The target was a bacterial DUF4325 domain-containing protein.

Target sequence: MTVVLNIAKQFSRSPAGRYRADGPFSGEAFREDLLLPALNQSEAVEVQLDGALGFGSSFLEEAFGGLVREAGLKADALHAKLRISSKLKTYEQRVWRYVDDARPKS

Starting minibinder sequence: SIVTPEEQKVIDEMNYIFFKEGAEAFKKVFIPILKKSPALAFKILEGLWKAIRERLEPGSPAFEKASDEAEEMTVIYNKYVAEQKALNQ

Predicted complex (target, then binder):
């Protein structure tokens, strides 16, 4: 079963910032409150980016790079399990760059 | 958060001033707003950076920089909203 997460509809049309201290709709908040639960409970997850009013680097890197860095998931497993849907291909490409570049914290 | 229709009208007018009349005209109108309502001022800057972003090639360094500047304005706005909420409790 694939879980679908639409950021604009289920989280925020204006996600921004890296940590919870940056605001209620930060990358840390999305990762911890929606994305990790979906990944832990489902065989596949699709994240839909369309409908949001844009994304900055802090949000995207913390939400997705943080899966590797903070949650200890492996990039290969994420490529098999996670899909990113976006009309702007640059966002999908950046998400995977952040996942692939992230390193587990010591 | 969601801006009021009145706030959205101000944001649209400030975008018009910036692109039609230039940065000096924008600054003259913007500075009094910043002093009176910092939250609205940062929402205006967020809107301006988003308008700049929309004129740039997606994926370019300039597009990404404008996206990051808009994000920073949102973060600052959120801090002012949170501060106001805490004072009202």
């Amino acid at each position: 079963m694939t879980v679908v997460l639409n950021i604009a509809k289920q989280f925020s049309r204006s996600p921004a910032g890296r940590y919870r201290a940056d605001g209620p709709f930060s990358g840390e908040a999305f990762r911890e409150d929606l994305l990790l639960p979906a990944l832990n409970q489902s065989e596949a997850v699709e994240v839909q980016l369309d409908g949001a009013l844009g994304f900055g680097s802090s949000f995207l890197e913390e939400a997705f790079g943080g899966l590797v860095r903070e949650a200890g998931l492996k990039a290969d497993a994420l490529h098999a399990k996670l899909r990113i849907s976006s009309k702007l291909k640059t966002y999908e490409q950046r998400v995977w760059r952040y996942v692939d570049d992230a390193r587990p914290k010591s | 958060s969601i801006v009021t229709p009145e706030e959205q009208k101000v944001i649209d007018e400030m975008n018009y001033i910036f692109f039609k009349e230039g940065a000096e005209a924008f600054k003259k109108v913007f500075i009094p707003i910043l002093k009176k309502s910092p939250a609205l001022a940062f929402k205006i800057l967020e809107g301006l950076w988003k308008a700049i972003r929309e004129r740039l090639e997606p994926g370019s360094p300039a597009f990404e920089k404008a996206s990051d500047e808009a994000e920073e304005m949102t973060v600052i706005y959120n801090k002012y909203v949170a501060e106001q909420k805490a004072l009202n409790q």

Every structure described here, and every gain, loss or lack of change, was estimated by computation rather than measured.

The first trial combined Glu64→Asp and Glu71→Ile in the binder's fourth helix, and the modelled interface deteriorated sharply. In the starting design, Glu64 lay against target Arg94. Glu71 nestled among target Ala16, Gly56 and Ser58 and hydrogen-bonded to the backbone of Gly17, Ser57, Ser58 and Phe59. Those last three residues begin a target helix, where exposed backbone NH groups typically welcome a carboxylate. Isoleucine's side chain cannot accept such bonds, a plausible cause of the loss, although the two mutations were not separated here. The variant could not be placed reliably on the target, and the starting design remained the current lead.

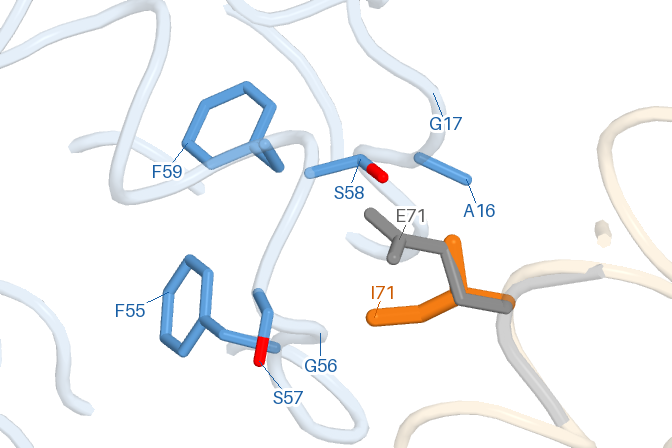
Glu71→Ile, with the old side chain in gray, the new one in orange and target residues, including Ala16, Gly17 and Ser57 to Phe59, in blue. Here and below, any dashes link polar atoms that lie close in one sampled model; the discussion ignores those that don't recur across predictions.

Glu71→His, tried alone, brought a large predicted loss. No dependable binding geometry emerged to show what the histidine touched. Its ring can form hydrogen bonds, but it is bulky and mostly neutral, and probably could not bridge target Gly17 and the start of the helix as glutamate had.

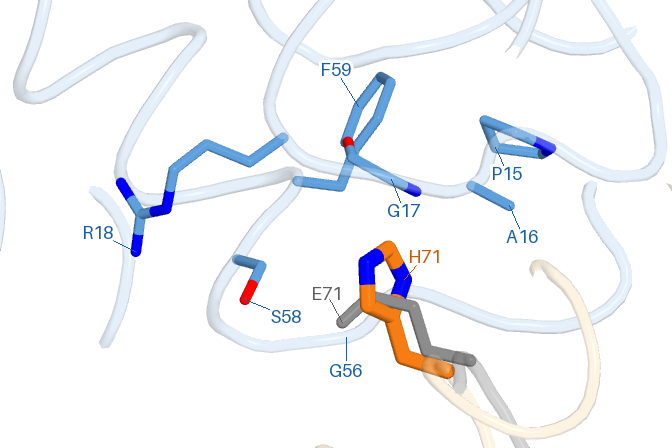
Glu71→His beside target Ala16, Gly17, Gly56, Ser58 and Phe59.

With Glu71→Gln, the modelled interface again deteriorated severely, and the binder's position became uncertain. Glutamine has nearly the same length and shape as glutamate, but trades one oxygen for an NH2 group and loses the charge. This suggested that the target's backbone cradle required the carboxylate itself.

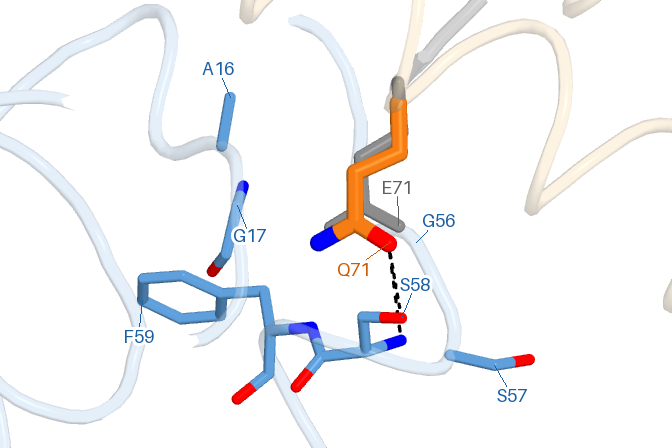
Glu71→Gln with target Ala16, Gly17 and Gly56 to Phe59.

The next trial paired Asn78→Glu with Lys79→Arg and gave a large predicted loss. Both original residues sat further along the fourth helix, at the rim of the interface: Asn78 grazed target Asp22, Gly23 and Pro24, while Lys79 just reached Ala21 and Asp22. The variant had no trustworthy placement. Arginine preserved the positive charge, whereas the new glutamate may have been repelled by target Asp22, but the pair could not settle which mutation was responsible.

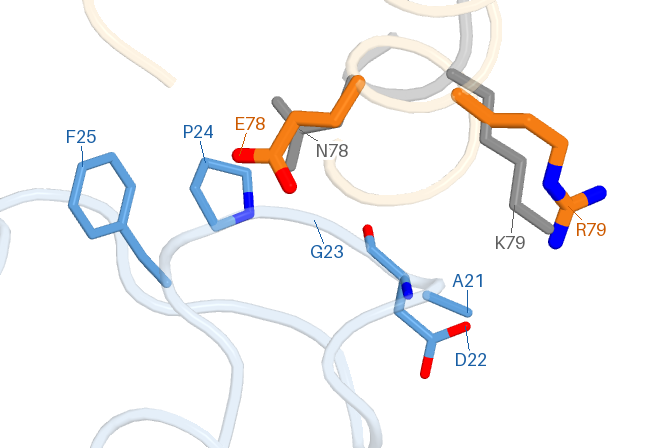
Asn78→Glu and Lys79→Arg alongside target Ala21 to Phe25.

Glu71→Leu made the modelled interface far worse and left the binding arrangement unresolved. Leucine could in principle rest against target Ala16 and Gly56, as the glutamate's carbon chain had. It would, however, cover polar backbone groups without offering them a partner, which is usually costly.

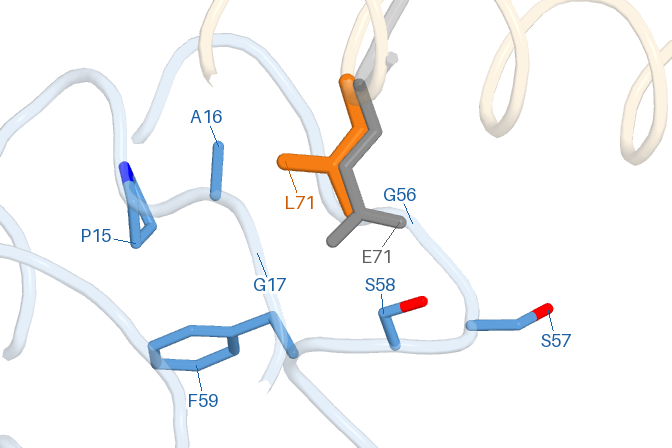
Glu71→Leu near target Ala16, Gly17 and Gly56 to Phe59.

Asn78→Asp on its own produced a steep predicted loss, with no reliable complex from which to read new contacts. The asparagine's light contact with target Asp22, Gly23 and Pro24 seemed too little to account for this. Since aspartate is almost the same shape, the likelier cause was negative charge near target Asp22, which would also fit the earlier variant containing Glu78.

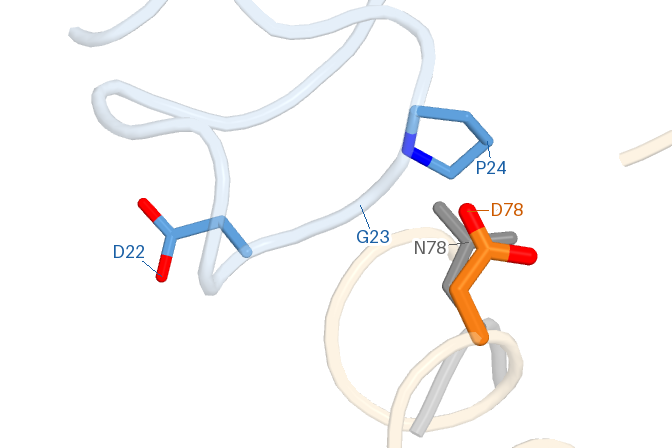
Asn78→Asp next to target Asp22, Gly23 and Pro24.

Asp12→Asn, in the binder's first helix, improved the modelled interface, and this variant became the current lead. Neither residue made a consistent contact with the target. Elsewhere, binder Lys79 gained a salt bridge to target Asp22. Any benefit of removing the charge therefore appeared indirect, and the contacts did not show how it arose.

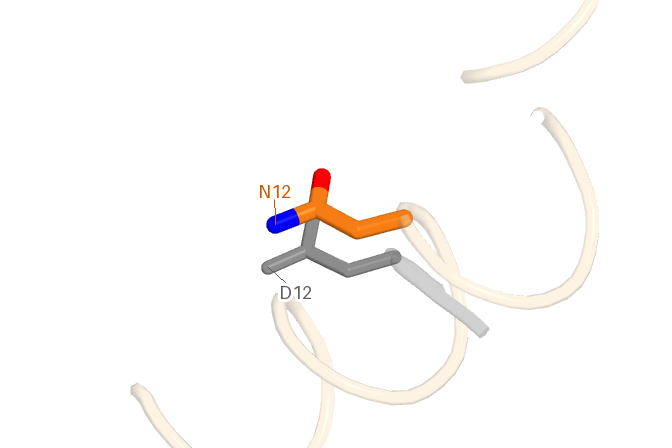
Asp12→Asn on the binder, with no target residue near enough to be drawn.

Glu71→Asn resulted in a large predicted loss against the current lead. The glutamate had been bonded to the backbone of target Gly17, Ser58 and Phe59, while the variant could not be positioned with any certainty. Being both shorter and neutral, asparagine presumably lacked the reach as well as the charge for this site.

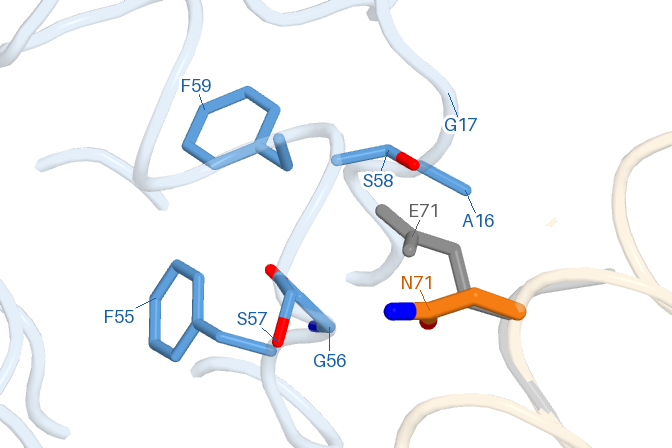
Glu71→Asn with target Ala16, Gly17 and Phe55 to Phe59.

At the binder's N-terminus, Ser1→Met caused the modelled interface to deteriorate. Serine and methionine both made a backbone hydrogen bond with target Ser14, so the contacts left the difference unexplained. A long, nonpolar side chain may simply have been a poor match for this polar edge of the site.

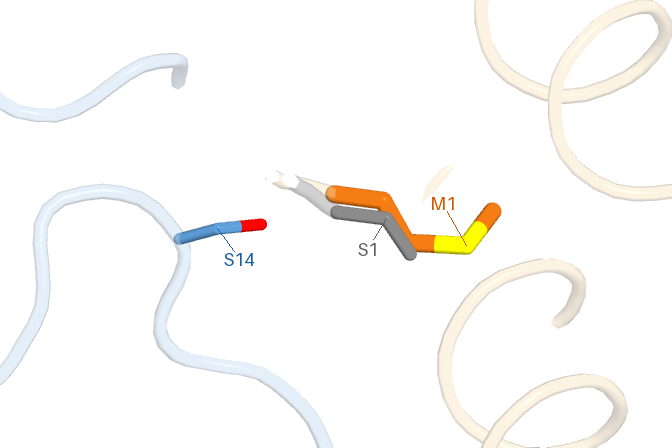
Ser1→Met beside target Ser14.

Ser1→Thr together with Glu64→Asp yielded a predicted gain, and both were carried into the current lead. Thr1 kept the backbone hydrogen bond with target Ser14. Glu64 had leaned on target Arg94 and formed a salt bridge with Arg97; the shorter Asp64 still touched Arg94 and paired its charge with that arginine instead. This trial alone could not apportion the gain between the two mutations.

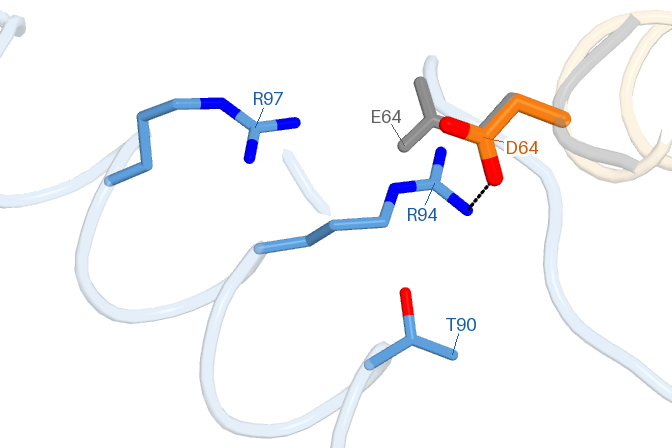
Glu64→Asp with target Thr90, Arg94 and Arg97.

After Thr1→Tyr, the modelled interface deteriorated greatly. The backbone hydrogen bond with target Ser14 disappeared, and the tyrosine found no lasting contact to replace it. Taken with the methionine result, this suggested that large side chains kept the binder's N-terminus from settling well against this target loop.

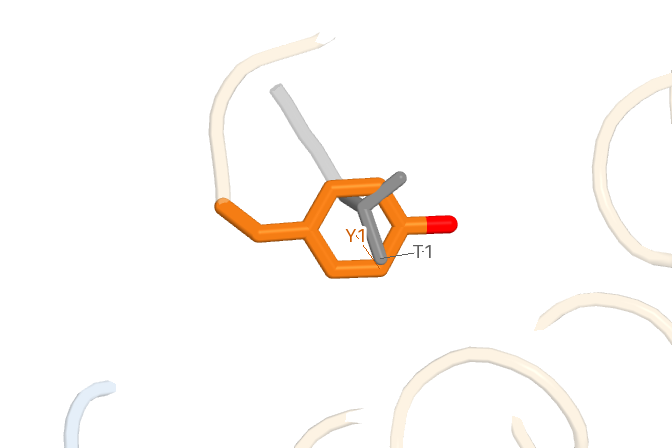
Thr1→Tyr on the binder, with no target residue within drawing distance.

Ile2→Val and Lys50→Arg, made together, left the modelled interface essentially unchanged. In the N-terminal loop, Ile2 had rested on target Arg13, whereas the smaller valine only brushed Ser14. In the third helix, Lys50 had scarcely reached target Leu53, and arginine made fuller contact with it. The two changes may have offset each other, or each may have mattered little. Neither was kept.

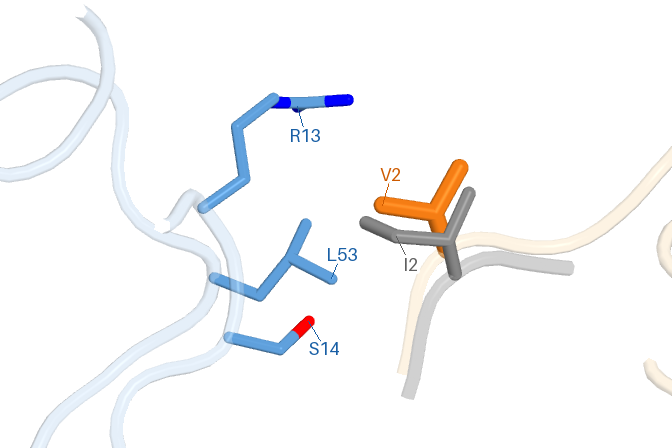
Ile2→Val near target Arg13, Ser14 and Leu53.

Asp64→Glu, which restored the starting residue, gave no appreciable predicted gain or loss. Glutamate retained the packing and salt bridge with target Arg94 and also reached Arg97, but the extra ion pair brought no evident benefit, as is common on solvent-exposed surfaces. Because either acid served about equally well, the earlier paired gain probably owed more to Ser1→Thr, and the loss in the first trial to Glu71→Ile. The current lead kept Asp64.

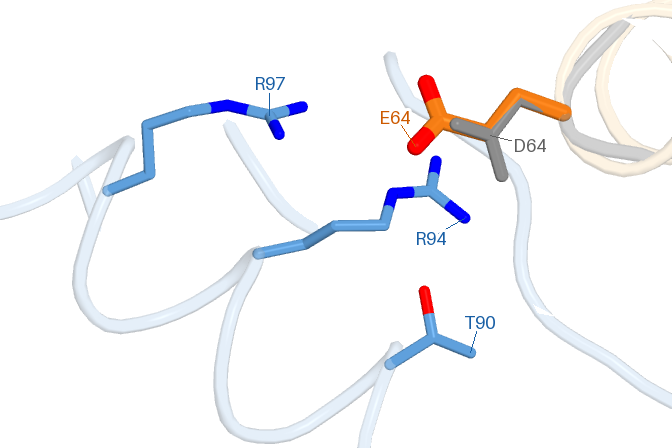
Asp64→Glu with target Thr90, Arg94 and Arg97.

Lys20→Glu reversed a charge in the first helix, and the modelled interface improved, making this variant the current lead. Position 20 had no persistent target contact before or after, but contacts shifted elsewhere. Binder Thr1 exchanged its backbone bond with target Ser14 for a hydrogen bond to Arg13, and binder Phe42 came to lie against target Arg13 and Leu53. Meanwhile, binder Asp64 lost its packing against target Arg94, though their salt bridge remained, and binder Lys79 lost its salt bridge to target Asp22. The binder seemed to have reseated itself, for reasons the contacts did not reveal.

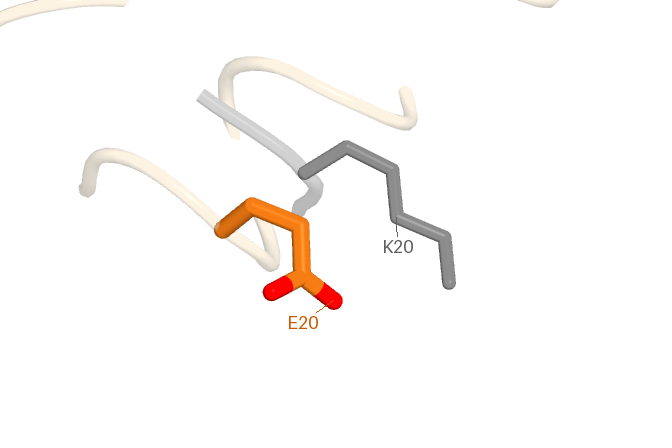
Lys20→Glu on the binder, with no target residue close enough to appear.

With Asn78→Ser, the modelled interface stayed about level, and the mutation was not adopted. In the current lead, Asn78 hydrogen-bonded to both the backbone and the side chain of target Ser14; serine only skimmed Ser14 and Pro24. Those bonds thus appeared dispensable. Tolerance of a small neutral residue also supported the idea that charge had been the problem with Asp78.

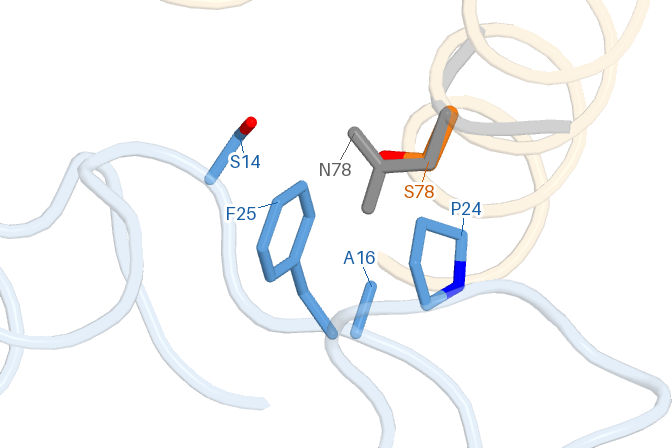
Asn78→Ser among target Ser14, Ala16, Pro24 and Phe25.

Glu71→Phe led to a large predicted loss. The ring sat against target Ala16, Gly17, Gly56 and Phe59, but the hydrogen bonds to the backbone of Gly17, Ser58 and Phe59 were gone, and binder Val75 no longer pressed on target Asp22. Filling the site with nonpolar surface apparently could not make up for leaving its backbone groups unpaired.

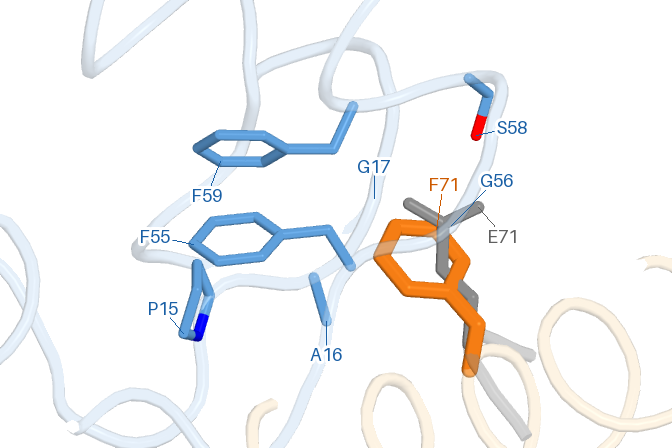
Glu71→Phe with target Ala16, Gly17, Gly56, Ser58 and Phe59.

The best design overall carried Ser1→Thr, Asp12→Asn, Lys20→Glu and Glu64→Asp. Its interface was modelled with confidence and represented a large predicted gain over the start.

Final sequence: TIVTPEEQKVINEMNYIFFEEGAEAFKKVFIPILKKSPALAFKILEGLWKAIRERLEPGSPAFDKASDEAEEMTVIYNKYVAEQKALNQ

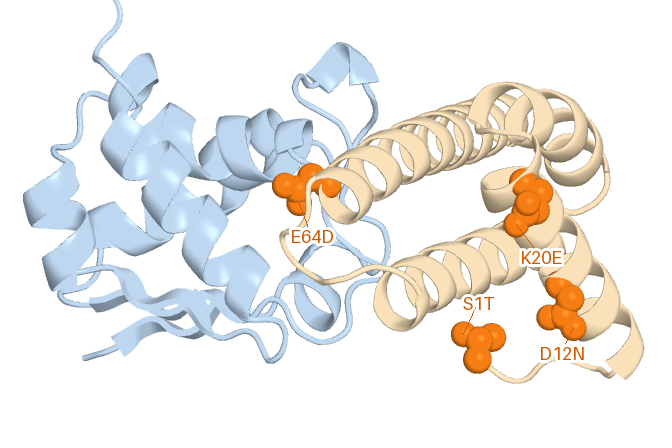
The whole final complex, with the target in pale blue, the binder in pale orange and the side chains that differ from the start as orange spheres.

Above all, the predictions favored a glutamate at binder position 71, with its carboxylate held by the backbone of target Gly17, Ser58 and Phe59. Amide, aliphatic and aromatic replacements all gave large predicted losses. On the same helix, Asp68 hydrogen-bonded to target Ser57, and either acid at position 64 paired with target Arg94. Binder Thr74, Val75, Lys79 and Ala82 covered target Ser14, Ala16, Asp22 and Pro24.

The final model also had a largely nonpolar patch, where binder Phe42 and Trp49 met target Leu53, Trp49 extended over Gly54 and Phe55, and binder Pro58 and Phe63 lay against target Leu88. Beside it, binder Glu46 formed a salt bridge with target Arg13, and binder Arg53 bonded to the backbone of target Leu53. None of these binder residues was varied, so their individual importance remained untested.

At the edges, the predictions favored a small polar residue at position 1, preferably threonine, and a neutral asparagine or serine at position 78. They disfavored bulk at the N-terminus and negative charge at position 78. Away from the target they preferred Asn12 and Glu20, which moved the binder's net charge in opposite directions and so supported no simple rule about overall charge.